# Fitting an antibody to an acidic protein surface

How can an antibody grip a site where acidic side chains sit beside exposed proline, leucine and tryptophan? It has to cover nonpolar atoms without leaving buried charges unpaired. Here the target is a polymerase nucleotidyl transferase domain-containing protein, and the binder is an antibody Fv with a heavy chain (HC) and a light chain (LC). All structures and binding outcomes here come from a model rather than from measurement.

Target sequence: MEFKKLLEELKKLNLPVEQYAIFGSGPMAIRSIRESSDLDIVVLDELWQKFVSKYSTKEGNESIIQVGNIEICKDILPWLDDTEEMIKRSDIIEGLPFLTLEDTINFKTKLGREKDKKDIELIKEYLEKN

Starting design: VH: QVQLQESGPGLVKPSETLSLTCTVSGFTDSSAVYHWVRQAPGKGLEWLGVITSQGEPFYNTPFTSRLTISVDTSKNQFSLKLSSVTAADTAVYYCARRGSGFKYHWGQGTLVTVSS VL: EIVLTQSPDFQSVTPKEKVTITCRASQSVFYSLHWYQQKPDQSPKLLIKHVSTLESGIPSRFSGSGSGTDFTLTINSLEAEDAATYYCQQTSAFPLTFGQGTKLEIK

In silico complex, binder last:
Amino acid sequence: MEFKKLLEELKKLNLPVEQYAIFGSGPMAIRSIRESSDLDIVVLDELWQKFVSKYSTKEGNESIIQVGNIEICKDILPWLDDTEEMIKRSDIIEGLPFLTLEDTINFKTKLGREKDKKDIELIKEYLEKN
Amino acid sequence: QVQLQESGPGLVKPSETLSLTCTVSGFTDSSAVYHWVRQAPGKGLEWLGVITSQGEPFYNTPFTSRLTISVDTSKNQFSLKLSSVTAADTAVYYCARRGSGFKYHWGQGTLVTVSS
Amino acid sequence: EIVLTQSPDFQSVTPKEKVTITCRASQSVFYSLHWYQQKPDQSPKLLIKHVSTLESGIPSRFSGSGSGTDFTLTINSLEAEDAATYYCQQTSAFPLTFGQGTKLEIK
Repeated sequence: MEFKKLLEELKKLNLPVEQYAIFGSGPMAIRSIRESSDLDIVVLDELWQKFVSKYSTKEGNESIIQVGNIEICKDILPWLDDTEEMIKRSDIIEGLPFLTLEDTINFKTKLGREKDKKDIELIKEYLEKN
Repeated sequence: QVQLQESGPGLVKPSETLSLTCTVSGFTDSSAVYHWVRQAPGKGLEWLGVITSQGEPFYNTPFTSRLTISVDTSKNQFSLKLSSVTAADTAVYYCARRGSGFKYHWGQGTLVTVSS
Repeated sequence: EIVLTQSPDFQSVTPKEKVTITCRASQSVFYSLHWYQQKPDQSPKLLIKHVSTLESGIPSRFSGSGSGTDFTLTINSLEAEDAATYYCQQTSAFPLTFGQGTKLEIK
């Protein structure tokens, strides 16, 4: 699904911007660094409790809920340092909170896959030009 | 509130496996990450690894062949096994829990001596 | 692996003085630099997270600053109870690493 359509789905949820941020590839996609077909959000515990009261967690992973095409993740992940601080400093773009590119680099550095290393290079090039 | 207690043998023979358990209580958040850190006598802190409440571990590079970290959520416990120990593995071993909001709670530490 | 180098290794200080401890990272760690205090025979205690954010319950005489690769822990008006070893830690990349420590003693 096209990334812009994924953002429209997220907007329909009308989530409080201080309680979540878009992470993963979304921060790159909103800045046109590369395309993304995924939409992942990390949510604080208060918002997580609302989701878990309404939806089931993913089979084999109690930290993830799928709502339509959006993946909702708990605020405690070893790849994300301090989700509260990351959400507080997130960039509001088109009315939605996105993880900073600096926090995105840290996240992808910990993941360490080849595609994450390539993404880090793209982000660094973007930051140099802008 | 959140409390961690390390337990296990204080003396381990060279070439054997060091085994420790950390029991966690008093937390109210729904998930966390669990660390093992050690400190050789008179030395600094050394991060050994981390495990998620879902059982996914990440190890410090020198230990990837000898270290196993596991979690048992039904007992609120996580454990460390370090195989093929030598005198260089003598240290105080700390367990730690990182909860929501970057909140750390540490055990008091347990000295493990590797000696024949 | 990211190496953190603290300075000084040891400092003998007088109460009420200002104390400065530095931590230099071998590559940028962005916001992911934290400070711990460890008193003799105790576990480490988080003082400052994310460069400059004071942990709940930590006295305001402690502060952190810096960016990129160069970071500072400052104790304004040292108290006797601040005699301890101080460690910086980075959480930017696996493996997580600590600095070698700075021991403060009271004269």

Numbering is sequential along each chain, and residues without an HC or LC prefix are the target's. Each candidate is built on and compared with the template, the best design so far.

## HC G101N

Can asparagine replace HC Gly101, which grazes Asp82 and Glu84 from CDR-H3?

The candidate is predicted to bind far worse and yields no reliable pose. The loop may need glycine's small size or backbone freedom.

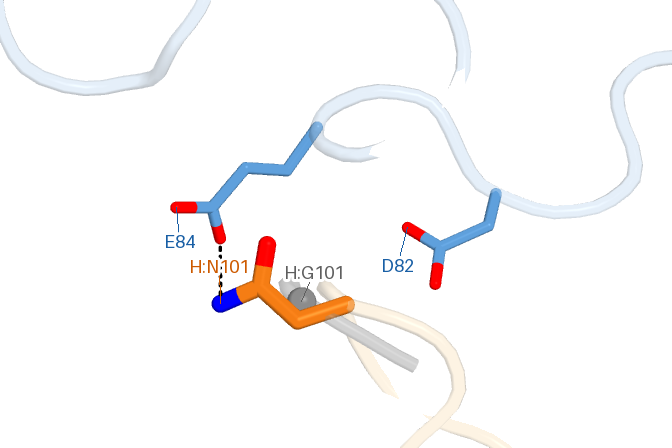
HC G101N near Asp82 and Glu84, with the old side chain gray, the new one orange and target residues blue. The close-ups each come from a single predicted structure, whose polar contacts are dashed; the text goes by what most predictions agree on, which may be fewer bonds.

## HC S31N and HC G99M

HC Ser31 in CDR-H1 brushes Lys74 and Ile76, and HC Gly99 in CDR-H3 just reaches Ile76. What if they become asparagine and methionine?

Predicted binding is improved, and this becomes the template. HC Asn31 hydrogen-bonds to Ser63 and Asp75 and rests against the latter, while HC Met99 only grazes Leu77. HC Val33 gains contact with Leu77, HC Thr52 leaves Pro78, and HC Arg98 trades hydrogen bonds to the target's backbone for a salt bridge with Asp81. The new polar contacts may explain the gain, but neither mutation can be credited alone.

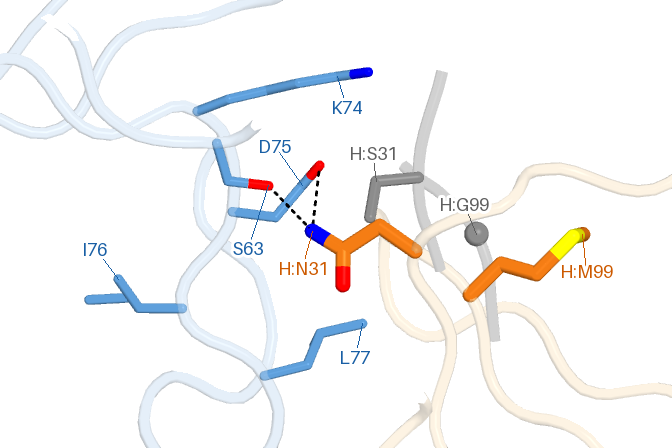
HC S31N and HC G99M with Ser63, Lys74, Asp75, Ile76 and Leu77.

## LC F30N

LC Phe30 in CDR-L1 lies against Glu102 and Ile105 on a target helix. How does asparagine fare there?

It ranks lower. LC Asn30 only skims Asn106, and LC Ser32 loses its hydrogen bond to that residue. A short amide probably cannot cover the helix as the ring does.

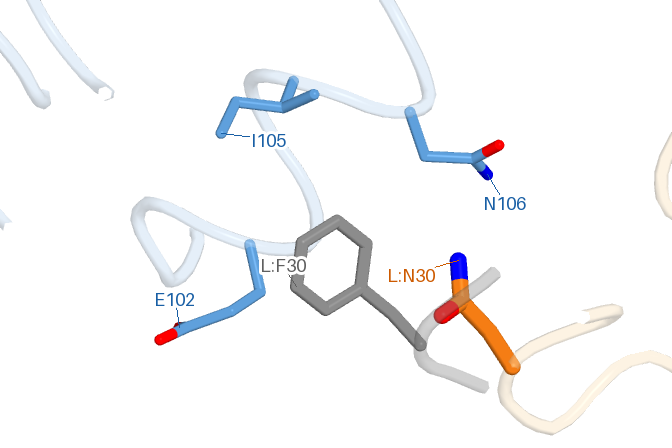
LC F30N beside Glu102, Ile105 and Asn106.

## LC Y31F

What happens when LC Tyr31, which leans on Arg89 from CDR-L1, becomes phenylalanine?

Predicted binding is essentially unchanged, and the template stays. The ring still meets Arg89, suggesting that the hydroxyl adds little.

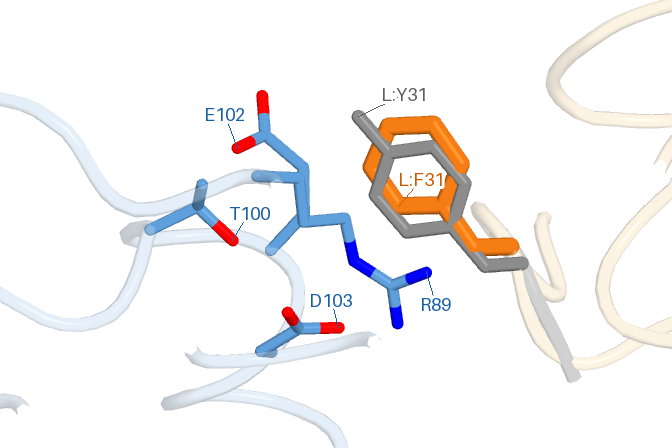
LC Y31F with Arg89, Thr100, Glu102 and Asp103.

## LC A93T

LC Ala93 in CDR-L3 lightly contacts Thr109 and Lys110. Does threonine suit this spot?

The mutation is predicted to be harmful. LC Thr93 holds no lasting contact, and the pose shifts: despite some new contacts, HC packing against Asp75, Leu77 and Asp82 is lost. The branched side chain may fit the original arrangement poorly.

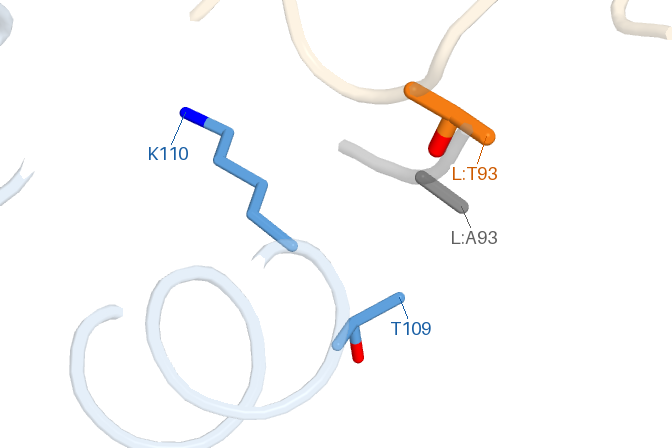
LC A93T near Thr109 and Lys110.

## LC F94T

Can threonine stand in for LC Phe94, the CDR-L3 ring against Pro78 and Lys110?

This candidate ranks far lower, with no dependable pose. Threonine is probably too short to span the proline ring and the lysine's hydrocarbon stem.

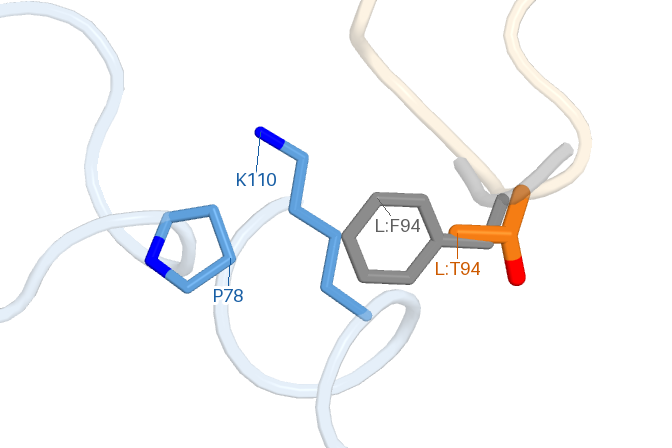
LC F94T laid onto the template's pose, with Pro78 and Lys110.

## HC R98W

HC Arg98 in CDR-H3 forms a salt bridge with Asp81. What does tryptophan do here?

Predicted binding is sharply reduced, and no convincing complex emerges. Losing the charge pair, adding a bulky ring, or both could be responsible.

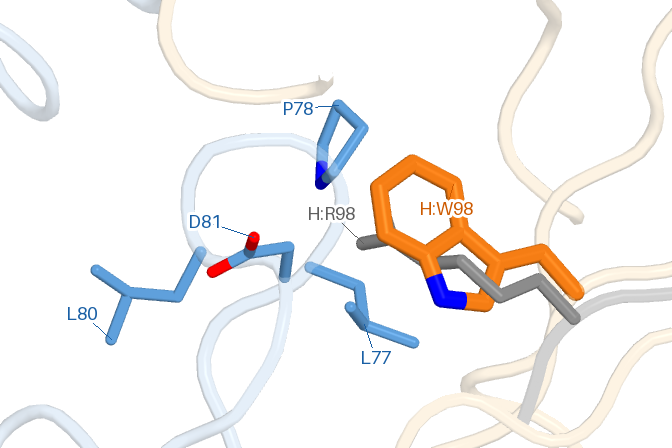
HC R98W with Leu77, Pro78, Leu80 and Asp81.

## LC Y31K

What if lysine takes the place of LC Tyr31 against Arg89?

The mutation is predicted to be harmless, but brings no clear gain and is not kept. LC Lys31 still lies along Arg89 despite their like charges, so this contact seems not to need a ring.

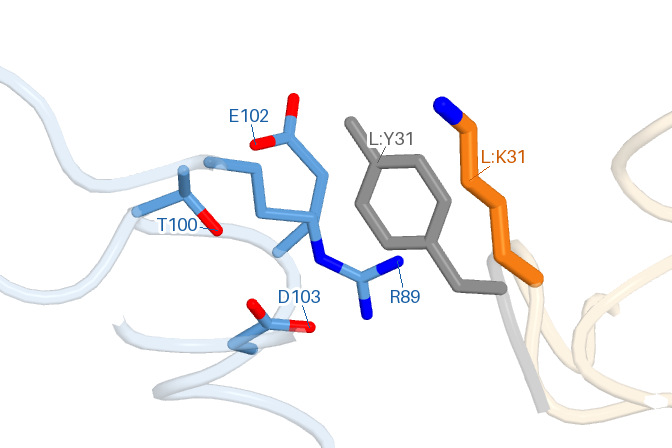
LC Y31K with Arg89, Thr100, Glu102 and Asp103.

## LC F30M

Can methionine take over from LC Phe30 against Glu102 and Ile105?

The candidate is predicted to bind much more weakly and cannot be placed reliably. Nonpolar character alone appears insufficient, and the ring's flat, rigid shape may matter.

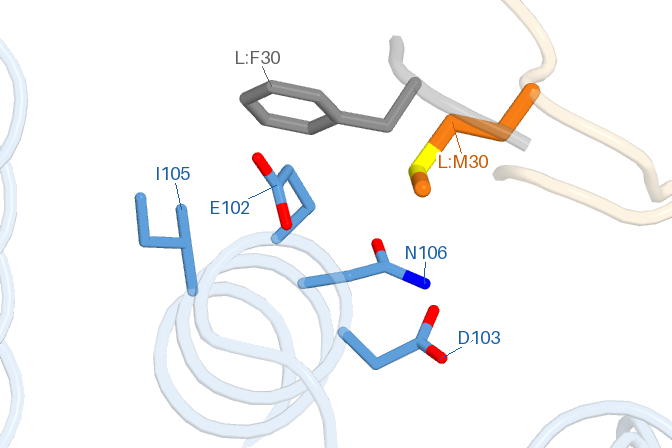
LC F30M beside Glu102, Asp103, Ile105 and Asn106.

## HC F58D

HC Phe58 in CDR-H2 covers Pro78 and Trp79. How does aspartate compare?

It ranks far lower. HC Asp58 makes no stable contact, and HC Asn31 no longer rests on Asp75. A small, charged side chain probably leaves this nonpolar patch uncovered.

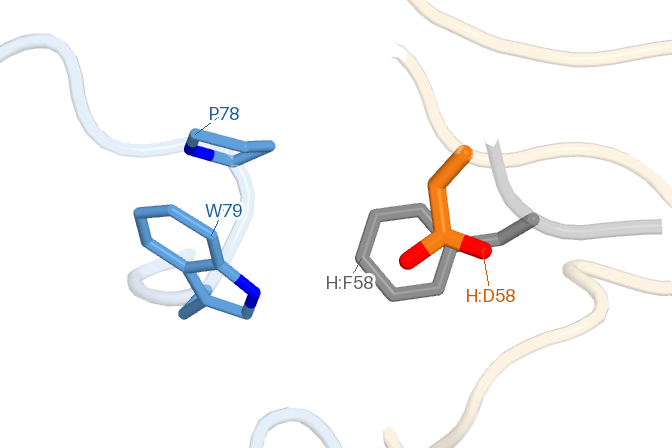
HC F58D with Pro78 and Trp79.

## LC F30K

LC Phe30 touches acidic Glu102 as well as Ile105. What about lysine there?

The candidate is predicted to bind far worse, and its pose is uncertain. Any attraction to Glu102 apparently fails to make up for the ring, consistent with the asparagine and methionine results.

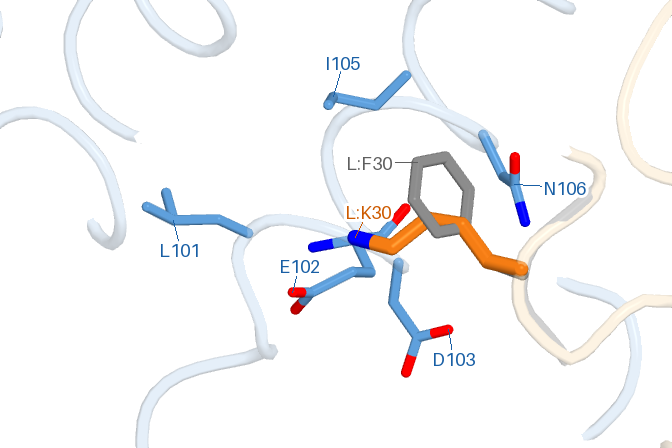
LC F30K laid onto the template's pose, with Glu102, Ile105 and Asn106.

## LC E55V

LC Glu55 in CDR-L2 has no lasting contact with the target. Does valine make a difference?

The candidate is predicted to bind more tightly and becomes the template. LC Val55 also stays clear of the target, though the backbone of LC Val29 gains a hydrogen bond to Asn106. Local contacts do not explain the gain; removing a negative charge may ease repulsion from the acidic site.

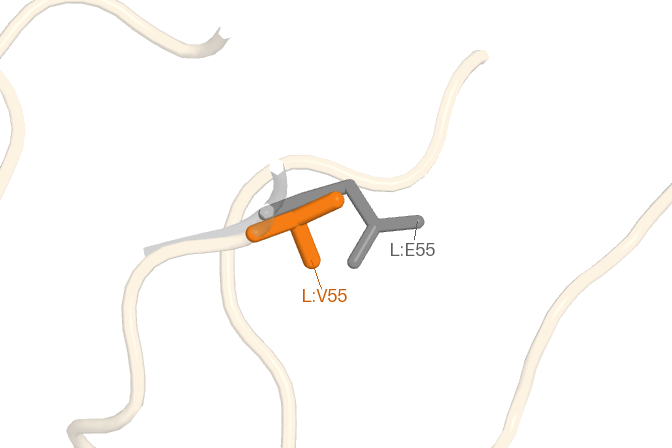
LC E55V, with no target residue close enough to draw.

## HC F102R and LC F94G

HC Phe102 in CDR-H3 sits against Asp81 and Asp82, and LC Phe94 against Pro78 and Lys110. What follows when they become arginine and glycine?

Predicted binding is greatly reduced, with no trustworthy pose. Given the LC F94T result, losing that ring may be enough, so the arginine's own effect is unknown.

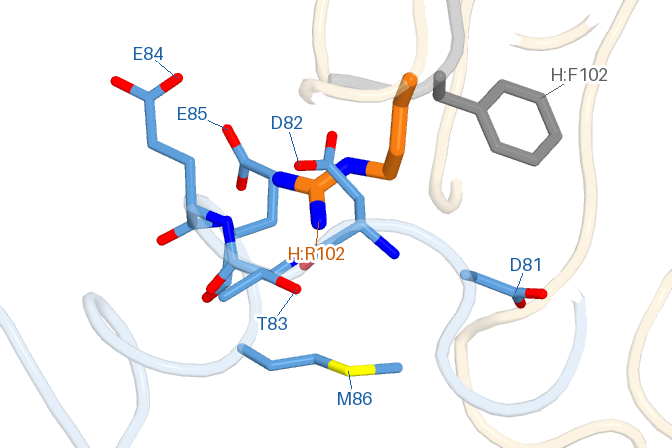
HC F102R laid onto the template's pose, with target residues Asp81 through Met86.

## LC S92G

LC Ser92 in CDR-L3 hydrogen-bonds to Asn106. How does glycine do in its place?

This candidate ranks higher and becomes the template. LC Gly92 only brushes Asn106, Thr109 and Lys110, and the hydrogen bonds from LC Val29 to Asn106 and LC Ser32 to Asp81 disappear. The contacts do not account for the improvement, though glycine might relieve strain in the loop.

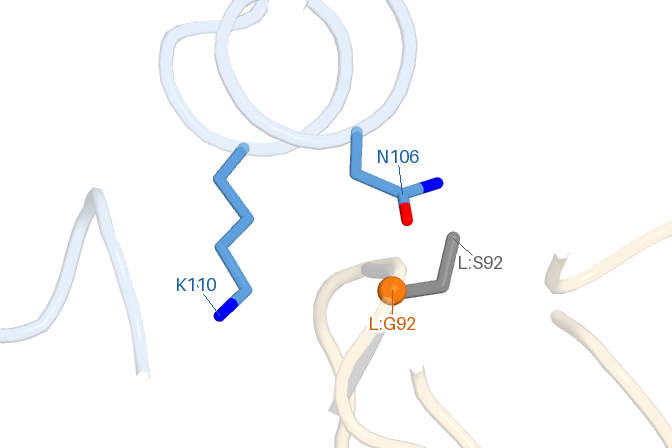
LC S92G near Asn106 and Lys110.

## The final design

The best design carries HC S31N, HC G99M, LC E55V and LC S92G. It is predicted to bind far better than the start, with a confidently modelled interface.

Final sequence: VH: QVQLQESGPGLVKPSETLSLTCTVSGFTDSNAVYHWVRQAPGKGLEWLGVITSQGEPFYNTPFTSRLTISVDTSKNQFSLKLSSVTAADTAVYYCARRMSGFKYHWGQGTLVTVSS VL: EIVLTQSPDFQSVTPKEKVTITCRASQSVFYSLHWYQQKPDQSPKLLIKHVSTLVSGIPSRFSGSGSGTDFTLTINSLEAEDAATYYCQQTGAFPLTFGQGTKLEIK

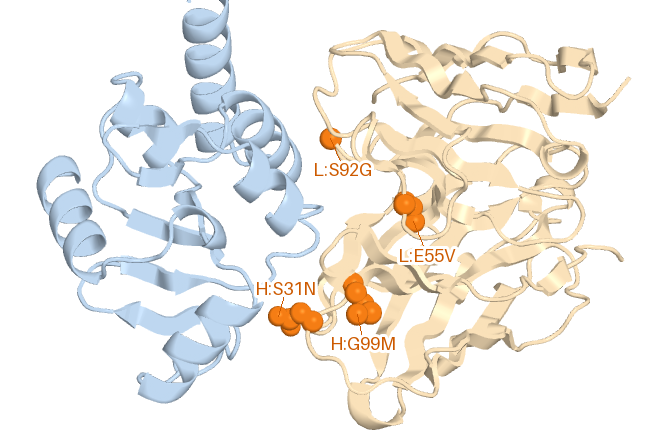
The final complex, with the target pale blue, the binder pale orange and side chains that differ from the start as orange spheres.

## What does this target want from a binder?

The predictions favor aromatic rings on its nonpolar surfaces: LC Phe30 against Glu102 and Ile105, and HC Phe58 and LC Phe94 around Pro78 and Trp79. They also favor a positive partner for Asp81 in HC Arg98. Other modelled contacts, not tested individually, include HC Asn31 and HC Ser100 at Asp75, LC Thr91 at Asp81, LC Lys49 and LC His50 at Asp82, and HC Phe102 across Asp81 and Asp82.

The predictions prefer small residues at HC Gly101, LC Gly92 and LC Ala93, and valine over glutamate at LC position 55, while tolerating tyrosine, phenylalanine or lysine at LC position 31. They argue against enlarging those small residues, replacing HC Arg98 with a bulky neutral ring, or trading the key phenylalanines for polar, charged or flexible side chains.